Interviewer: The target is the methylated-DNA-[protein]-cysteine S-methyltransferase DNA binding domain-containing protein from Bacilli.

Target sequence: MNSYFFSFISVTIEKDVEETRKDLTMTPFTERVIRIIQSIPSGKIMTYGQIAALAGNARGARQVVRILHSMSQKYDLPWHRIINAKGEVAIKDAEGAFTQKDRLLSEGITLTHSGKVDLVVYRYHPTTELIVEDQ

Starting minibinder sequence: NLTEEQLRDKLDYFLIIINYVEQGTDEDGIPSVSTPEDDRAFLSSLVRQLIRGARAKPDIPPRLLGAIQRARRAYDALYGEIEVQ

Predicted structure:
């Protein structure tokens, strides 16, 4: 059985261009998700569903969470800037001492009296360039 | 061994996904493309890592430990008791 040989041939045949080599490491959806997340400026937020829709799959909010889990460290993603559509930060593991809230506060985001982020004030709307790139 | 920050990150991702599973839809009632089998596999992997990570850290903050234990109970309520070696 020559699985290494087949893997080597497959990689060699398909990828002689540097840009195409990047495409082999992740799906187009995943690449768009990472790019959108990297674009979120300090002091702004996006929701999981918003990112999924902009990346081309409105039903993919859970896939955005999975990408954050697997890719955040590798790409140094600002995961703390992503919240749910109700304006809720991640569920507190230590009741009000969780890292996400502290990071958002340090970036100038204030929370409502109920502990939520006001999406009207803080939601980031990426430029058309990000939205239409490969859709 | 996972760091405290890594445990907090995994706990956050666990809680986000389990909340979607419990409500039956994603944001604004949008159905998910994720299958129940995919959700369970992801959640079980995370809760095992959380439990093992907590066991490996005698200095774990009590609030973080409590949150991990609550996450385990939420998993068990959906899927039955998880076994963690």
């Amino acid at each position: 059985m020559n699985s290494y040989f087949f893997s080597f041939i497959s990689v060699t045949i398909e990828k002689d261009v540097e840009e195409t080599r990047k495409d082999l490491t992740m799906t187009p959806f995943t690449e768009r998700v990472i790019r959108i997340i990297q674009s979120i400026p300090s002091g702004k937020i996006m929701t999981y569903g918003q990112i999924a829709a902009l990346a081309g799959n409105a039903r993919g909010a859970r896939q955005v969470v999975r990408i954050l889990h697997s890719m955040s460290q590798k790409y140094d993603l600002p995961w703390h800037r992503i919240i749910n559509a109700k304006g809720e930060v991640a569920i507190k593991d230590a009741e009000g001492a969780f890292t996400q809230k502290d990071r958002l506060l340090s970036e100038g985001i204030t929370l409502t009296h109920s502990g939520k982020v006001d999406l009207v004030v803080y939601r980031y709307h990426p430029t058309t360039e990000l939205i239409v790139e490969d859709q | 061994n996972l760091t405290e920050e890594q445990l907090r990150d995994k706990l956050d991702y666990f809680l986000i996904i389990i909340n979607y599973v419990e409500q039956g839809t994603d944001e604004d009632g949008i159905p998910s493309v994720s299958t129940p089998e995919d959700d369970r596999a992801f959640l079980s992997s995370l809760v095992r890592q959380l439990i093992r990570g907590a066991r490996a850290k005698p200095d774990i903050p009590p609030r973080l430990l409590g949150a991990i234990q609550r996450a385990r109970r939420a998993y068990d309520a959906l899927y039955g008791e998880i076994e963690v070696q």

Every structure here, and every gain, loss or tie, is computed rather than measured.

Compare the binder carrying R70→M with the starting design. Which binds more tightly?

Designer: The starting design, by a wide predicted margin. R70, on the binder's third helix, only grazes target D93, yet with methionine the binder has no reliable placement. A positive charge near that aspartate may matter more than the faint contact suggests.

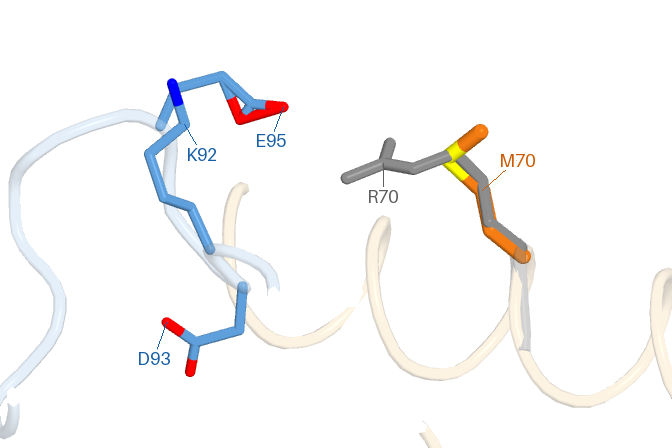
R70→M, overlaid on the earlier pose, with the old side chain gray, the new one orange and target K92, D93 and E95 blue. Here and below, any dashes link polar atoms that lie close in one sampled model; the text follows the consensus of the predictions, so the two can differ.

Interviewer: Does R63→K give better affinity than the starting design has?

Designer: No, poorer predicted affinity. Binder R63, also on helix 3, just brushes target E95, and the lysine variant cannot be placed with confidence. The charge is unchanged, so arginine's reach or shape may count.

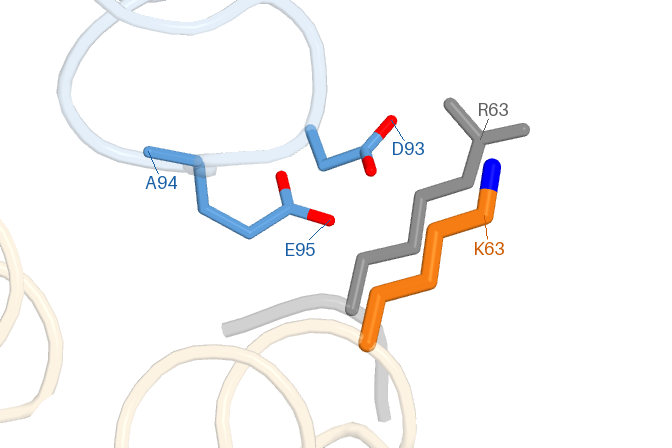
R63→K with target D93, A94 and E95.

Interviewer: Rate Y13→F as positive, negative or null for affinity.

Designer: Positive, as predicted, and it becomes the current lead. On binder helix 1, tyrosine lies against target V65, L68 and H69 and hydrogen-bonds to S72. Phenylalanine gives up that bond, keeps the packing and adds target W79, which binder D12 now touches too. This largely nonpolar patch seems to prefer a ring without the hydroxyl.

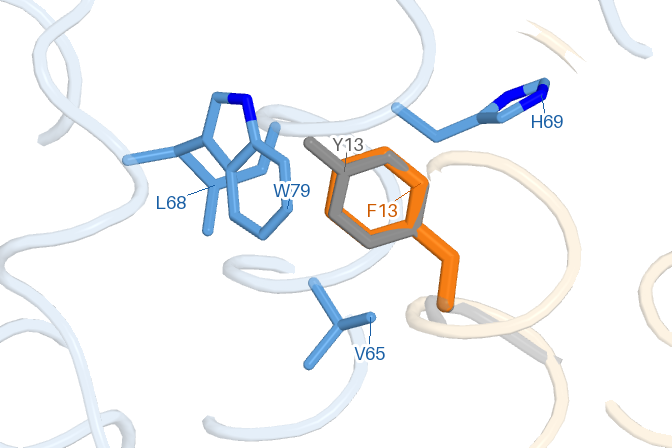
Y13→F, with the old binder overlaid on the new pose, beside target V65, L68, H69 and W79.

Interviewer: Verdict on L64→K?

Designer: Strongly detrimental in the prediction. The helix 3 leucine hardly reaches target E95, and lysine finds no lasting partner. Binder E27 also loses its hydrogen bond to target T47. Direct contacts explain little here; perhaps leucine supports the binder's own fold.

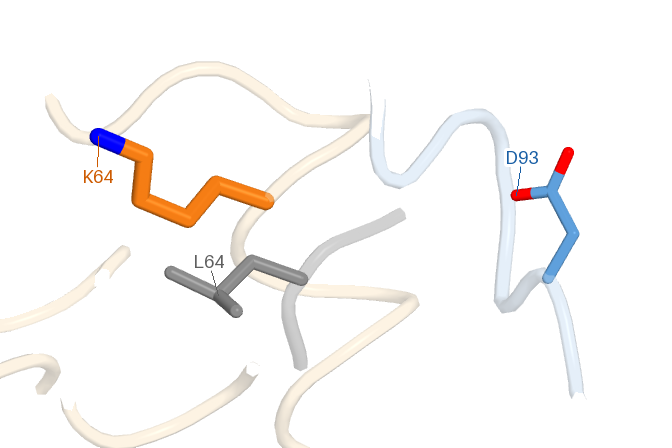
L64→K with target D93.

Interviewer: Imagine the current lead with only D39→I changed. How would its affinity compare?

Designer: Its expected affinity is far lower. D39, on binder helix 2, rests against target R62 and forms a salt bridge with it. Isoleucine cannot pair with that charge, which may be why no convincing bound arrangement emerges.

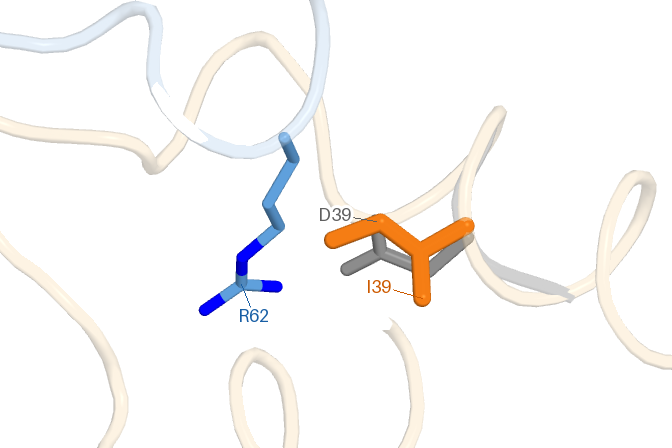
D39→I, overlaid on the earlier pose, with target R62.

Interviewer: Does I17→Y weaken or strengthen the binder's grip?

Designer: It greatly strengthens the predicted grip, and joins F13 in the current lead. On helix 1, isoleucine touches target R62 and V65. Tyrosine keeps both and extends to target R66, packing against it and forming a hydrogen bond, although binder S34 stops leaning on R62. A broad ring with a polar tip plausibly suits these arginines.

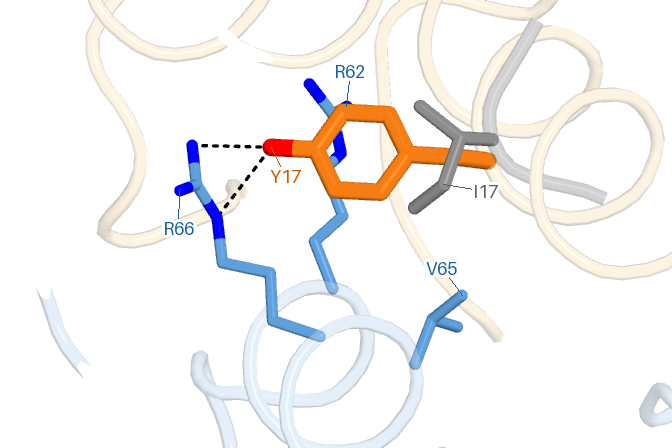
I17→Y with target R62, V65 and R66.

Interviewer: Which binds more tightly, the R70→W variant or the current lead?

Designer: The current lead, by a large computed margin. In this lead, binder R70 forms a salt bridge with target D93, whereas tryptophan holds no stable contact. Binder D12 and S34 gain contacts, while F13 loses target V65. With methionine also faring badly, the likely requirement is charge, which bulk cannot replace.

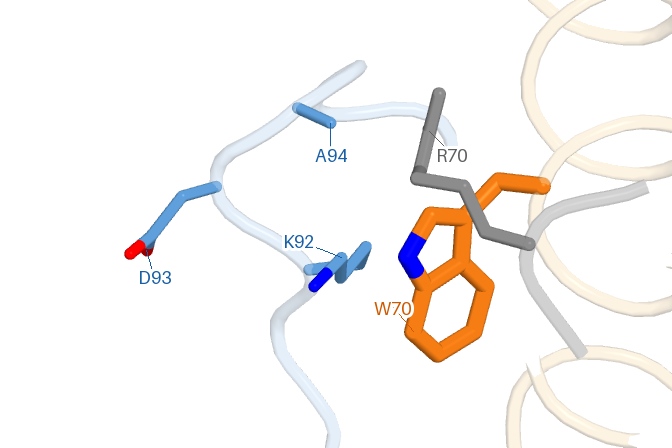
R70→W with target K92, D93 and A94.

Interviewer: Does F42→S improve on the current lead's affinity?

Designer: No, predicted affinity is much poorer. F42, on binder helix 2, covers target T20, R66 and H69. Serine reaches only R66, albeit with a hydrogen bond. New contacts elsewhere, including a salt bridge from binder E22 to target K92, apparently cannot make up for the missing ring.

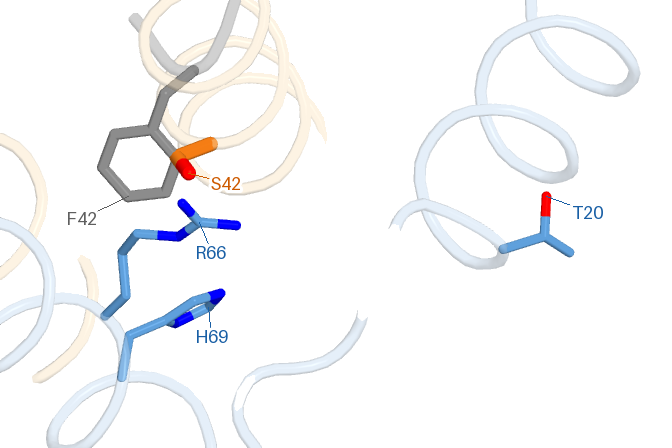
F42→S with target T20, R66 and H69.

Interviewer: Is L46→A positive, negative or null for affinity?

Designer: Predicted positive, so A46 is carried forward with F13 and Y17. Leucine on helix 2 meets target T20 and H69; alanine keeps only H69. Among other shifts, binder R8 gains a salt bridge to target D93, binder Q6 meets target Q73, and binder K10 moves its hydrogen bond to the backbone of target H69. Some packing is lost, but the smaller side chain may let helix 1 settle more favorably.

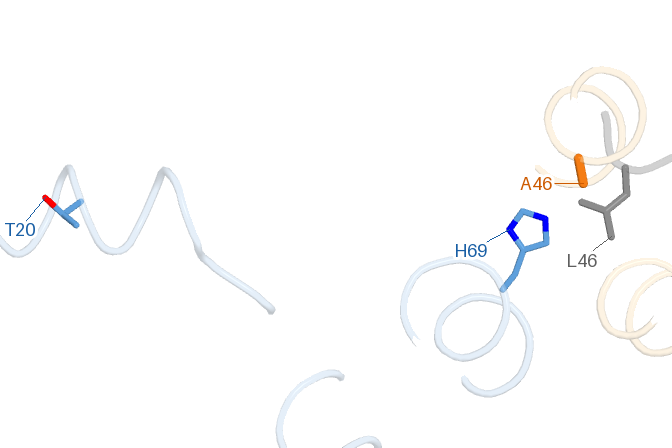
L46→A with target T20 and H69.

Interviewer: What is the verdict on F42→Y?

Designer: Neutral, as modelled, so the current lead keeps F42. Either ring sits against target R66 and H69. Tyrosine adds a hydrogen bond to H69, as does binder Q49, while binder A46 loses touch with it. Taken with the serine round, this suggests the ring itself is what matters.

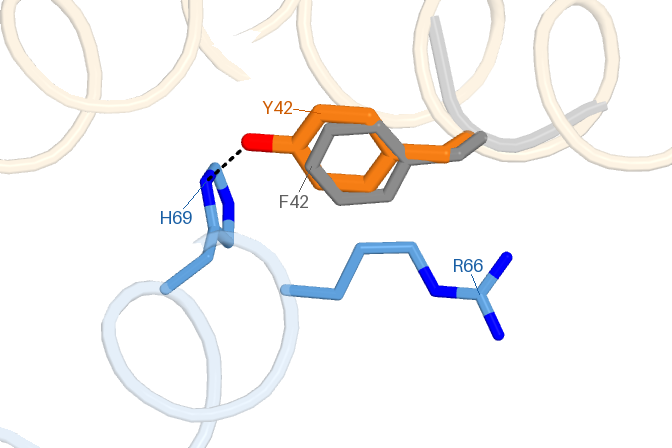
F42→Y with target R66 and H69.

Interviewer: Suppose the only substitution is V33→S. How does affinity compare with the current lead's?

Designer: It is predicted to be comparable, and valine stays. Both versions of this binder loop residue make a backbone-to-backbone hydrogen bond with target R59. Serine trades packing against target Q63 for hydrogen bonds to target N57 and the R59 backbone. The shared main-chain link may explain the tolerance.

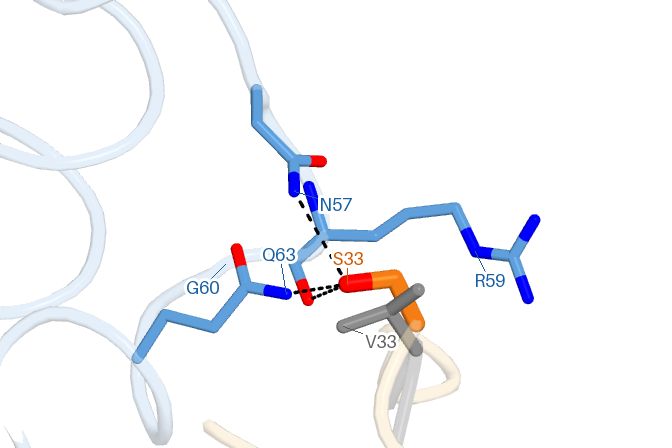
V33→S with target N57, R59, G60 and Q63.

Interviewer: Would D28→L tighten or loosen the hold on the target?

Designer: Loosen it, according to the prediction. The loop aspartate scarcely meets target A85, while leucine rests against it. Binder D9 and E27 gain hydrogen bonds, but binder R8 loses target D93 and E95, and binder I16 loses target A90. Those losses may outweigh the improved local fit.

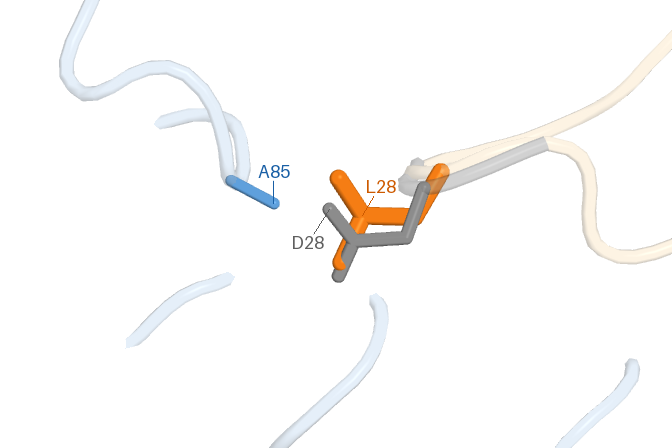
D28→L with target A85.

Interviewer: Set F13→Y beside the current lead. Which is the tighter binder?

Designer: The current lead is predicted to be tighter. Phenylalanine contacts target L68, H69, S72 and W79; tyrosine picks up V65 but drops S72 and W79. Binder D12 also leaves W79 and sits near the like charge of target D93, and binder R8 loses its salt bridge there. This agrees with the earlier round at this position.

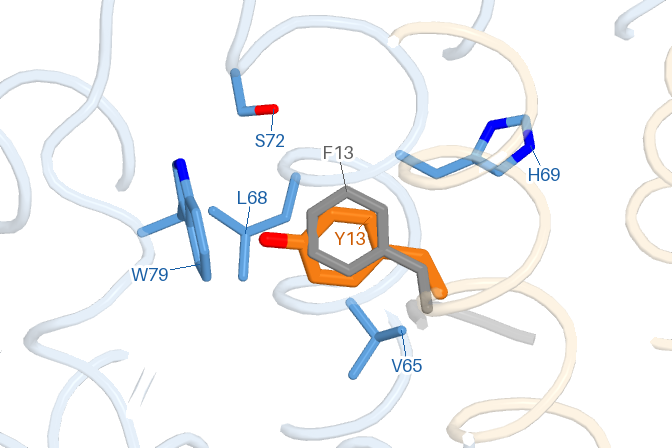
F13→Y with target V65, L68, H69, S72 and W79.

Interviewer: Does Y17→D give better affinity than the current lead has?

Designer: No, far poorer computed affinity. Binder Y17 spans target R62, V65 and R66, and with aspartate there is no trustworthy bound structure. An acid might look attractive beside arginines, but it is probably too short and polar to replace the ring's packing.

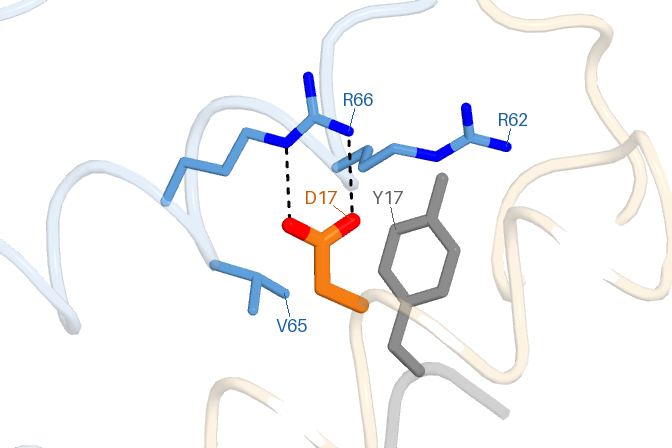
Y17→D with target R62, V65 and R66.

Interviewer: How does D38→E rate: positive, negative or null?

Designer: Most likely null, by the prediction, so D38 stays. On binder helix 2, its backbone hydrogen-bonds to target R66, while glutamate only skims target K22 and R66. That bond appears dispensable here.

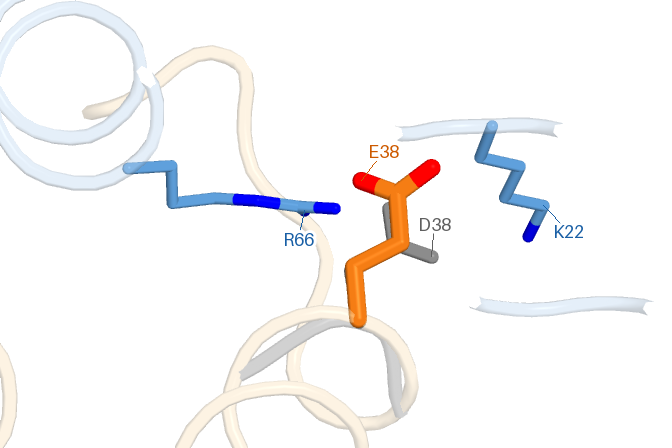
D38→E, with the old binder overlaid on the new pose, beside target K22 and R66.

Interviewer: And the verdict on Q6→D?

Designer: Neutral in the prediction, leaving the current lead unchanged. Both side chains lie against target Q73 from binder helix 1. Binder R8 stops packing against target E95, at no evident cost.

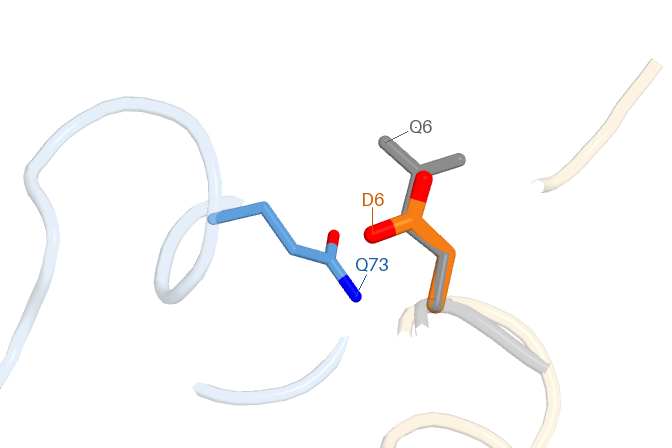
Q6→D, with the old binder overlaid on the new pose, beside target Q73.

Interviewer: Which design ranks highest overall?

Designer: The one combining Y13→F, I17→Y and L46→A. It is predicted to bind far better than the start, and its interface is modelled with confidence.

Its sequence: NLTEEQLRDKLDFFLIYINYVEQGTDEDGIPSVSTPEDDRAFLSSAVRQLIRGARAKPDIPPRLLGAIQRARRAYDALYGEIEVQ

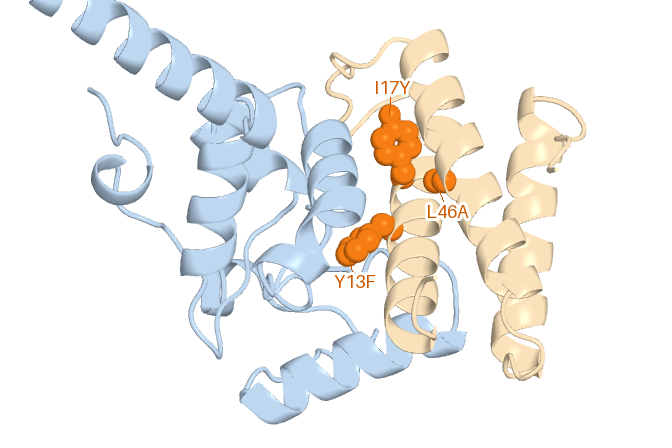
The whole final complex, with the target pale blue, the binder pale orange and the side chains changed by Y13→F, I17→Y and L46→A as orange spheres.

Interviewer: What does this target want from a binder?

Designer: The predictions favor aromatic rings along the target helix that carries R62, V65, R66 and H69. On the binder, that means phenylalanine at 13, reaching target W79; tyrosine at 17, against the arginines; and phenylalanine or tyrosine at 42. Nearby, at 46, small alanine is preferred to leucine.

They also favor complementary charges around those rings: binder D39 facing target R62, and binder R63 and R70 facing target E95 and D93. In the modelled complex, binder R8 joins that acidic patch, binder D26 also pairs with target R62, and the binder loop holds target R59 through its backbone, though no substitution isolates those contributions.

Binder positions 6, 33 and 38 appear tolerant of the substitutions tried. The predictions argue against removing the rings at 17 or 42, placing hydrophobic residues at 28, 39 or 70, and putting lysine at 63 or 64. They also suggest caution with residues that seem hardly to reach the target, since changing them can still be costly.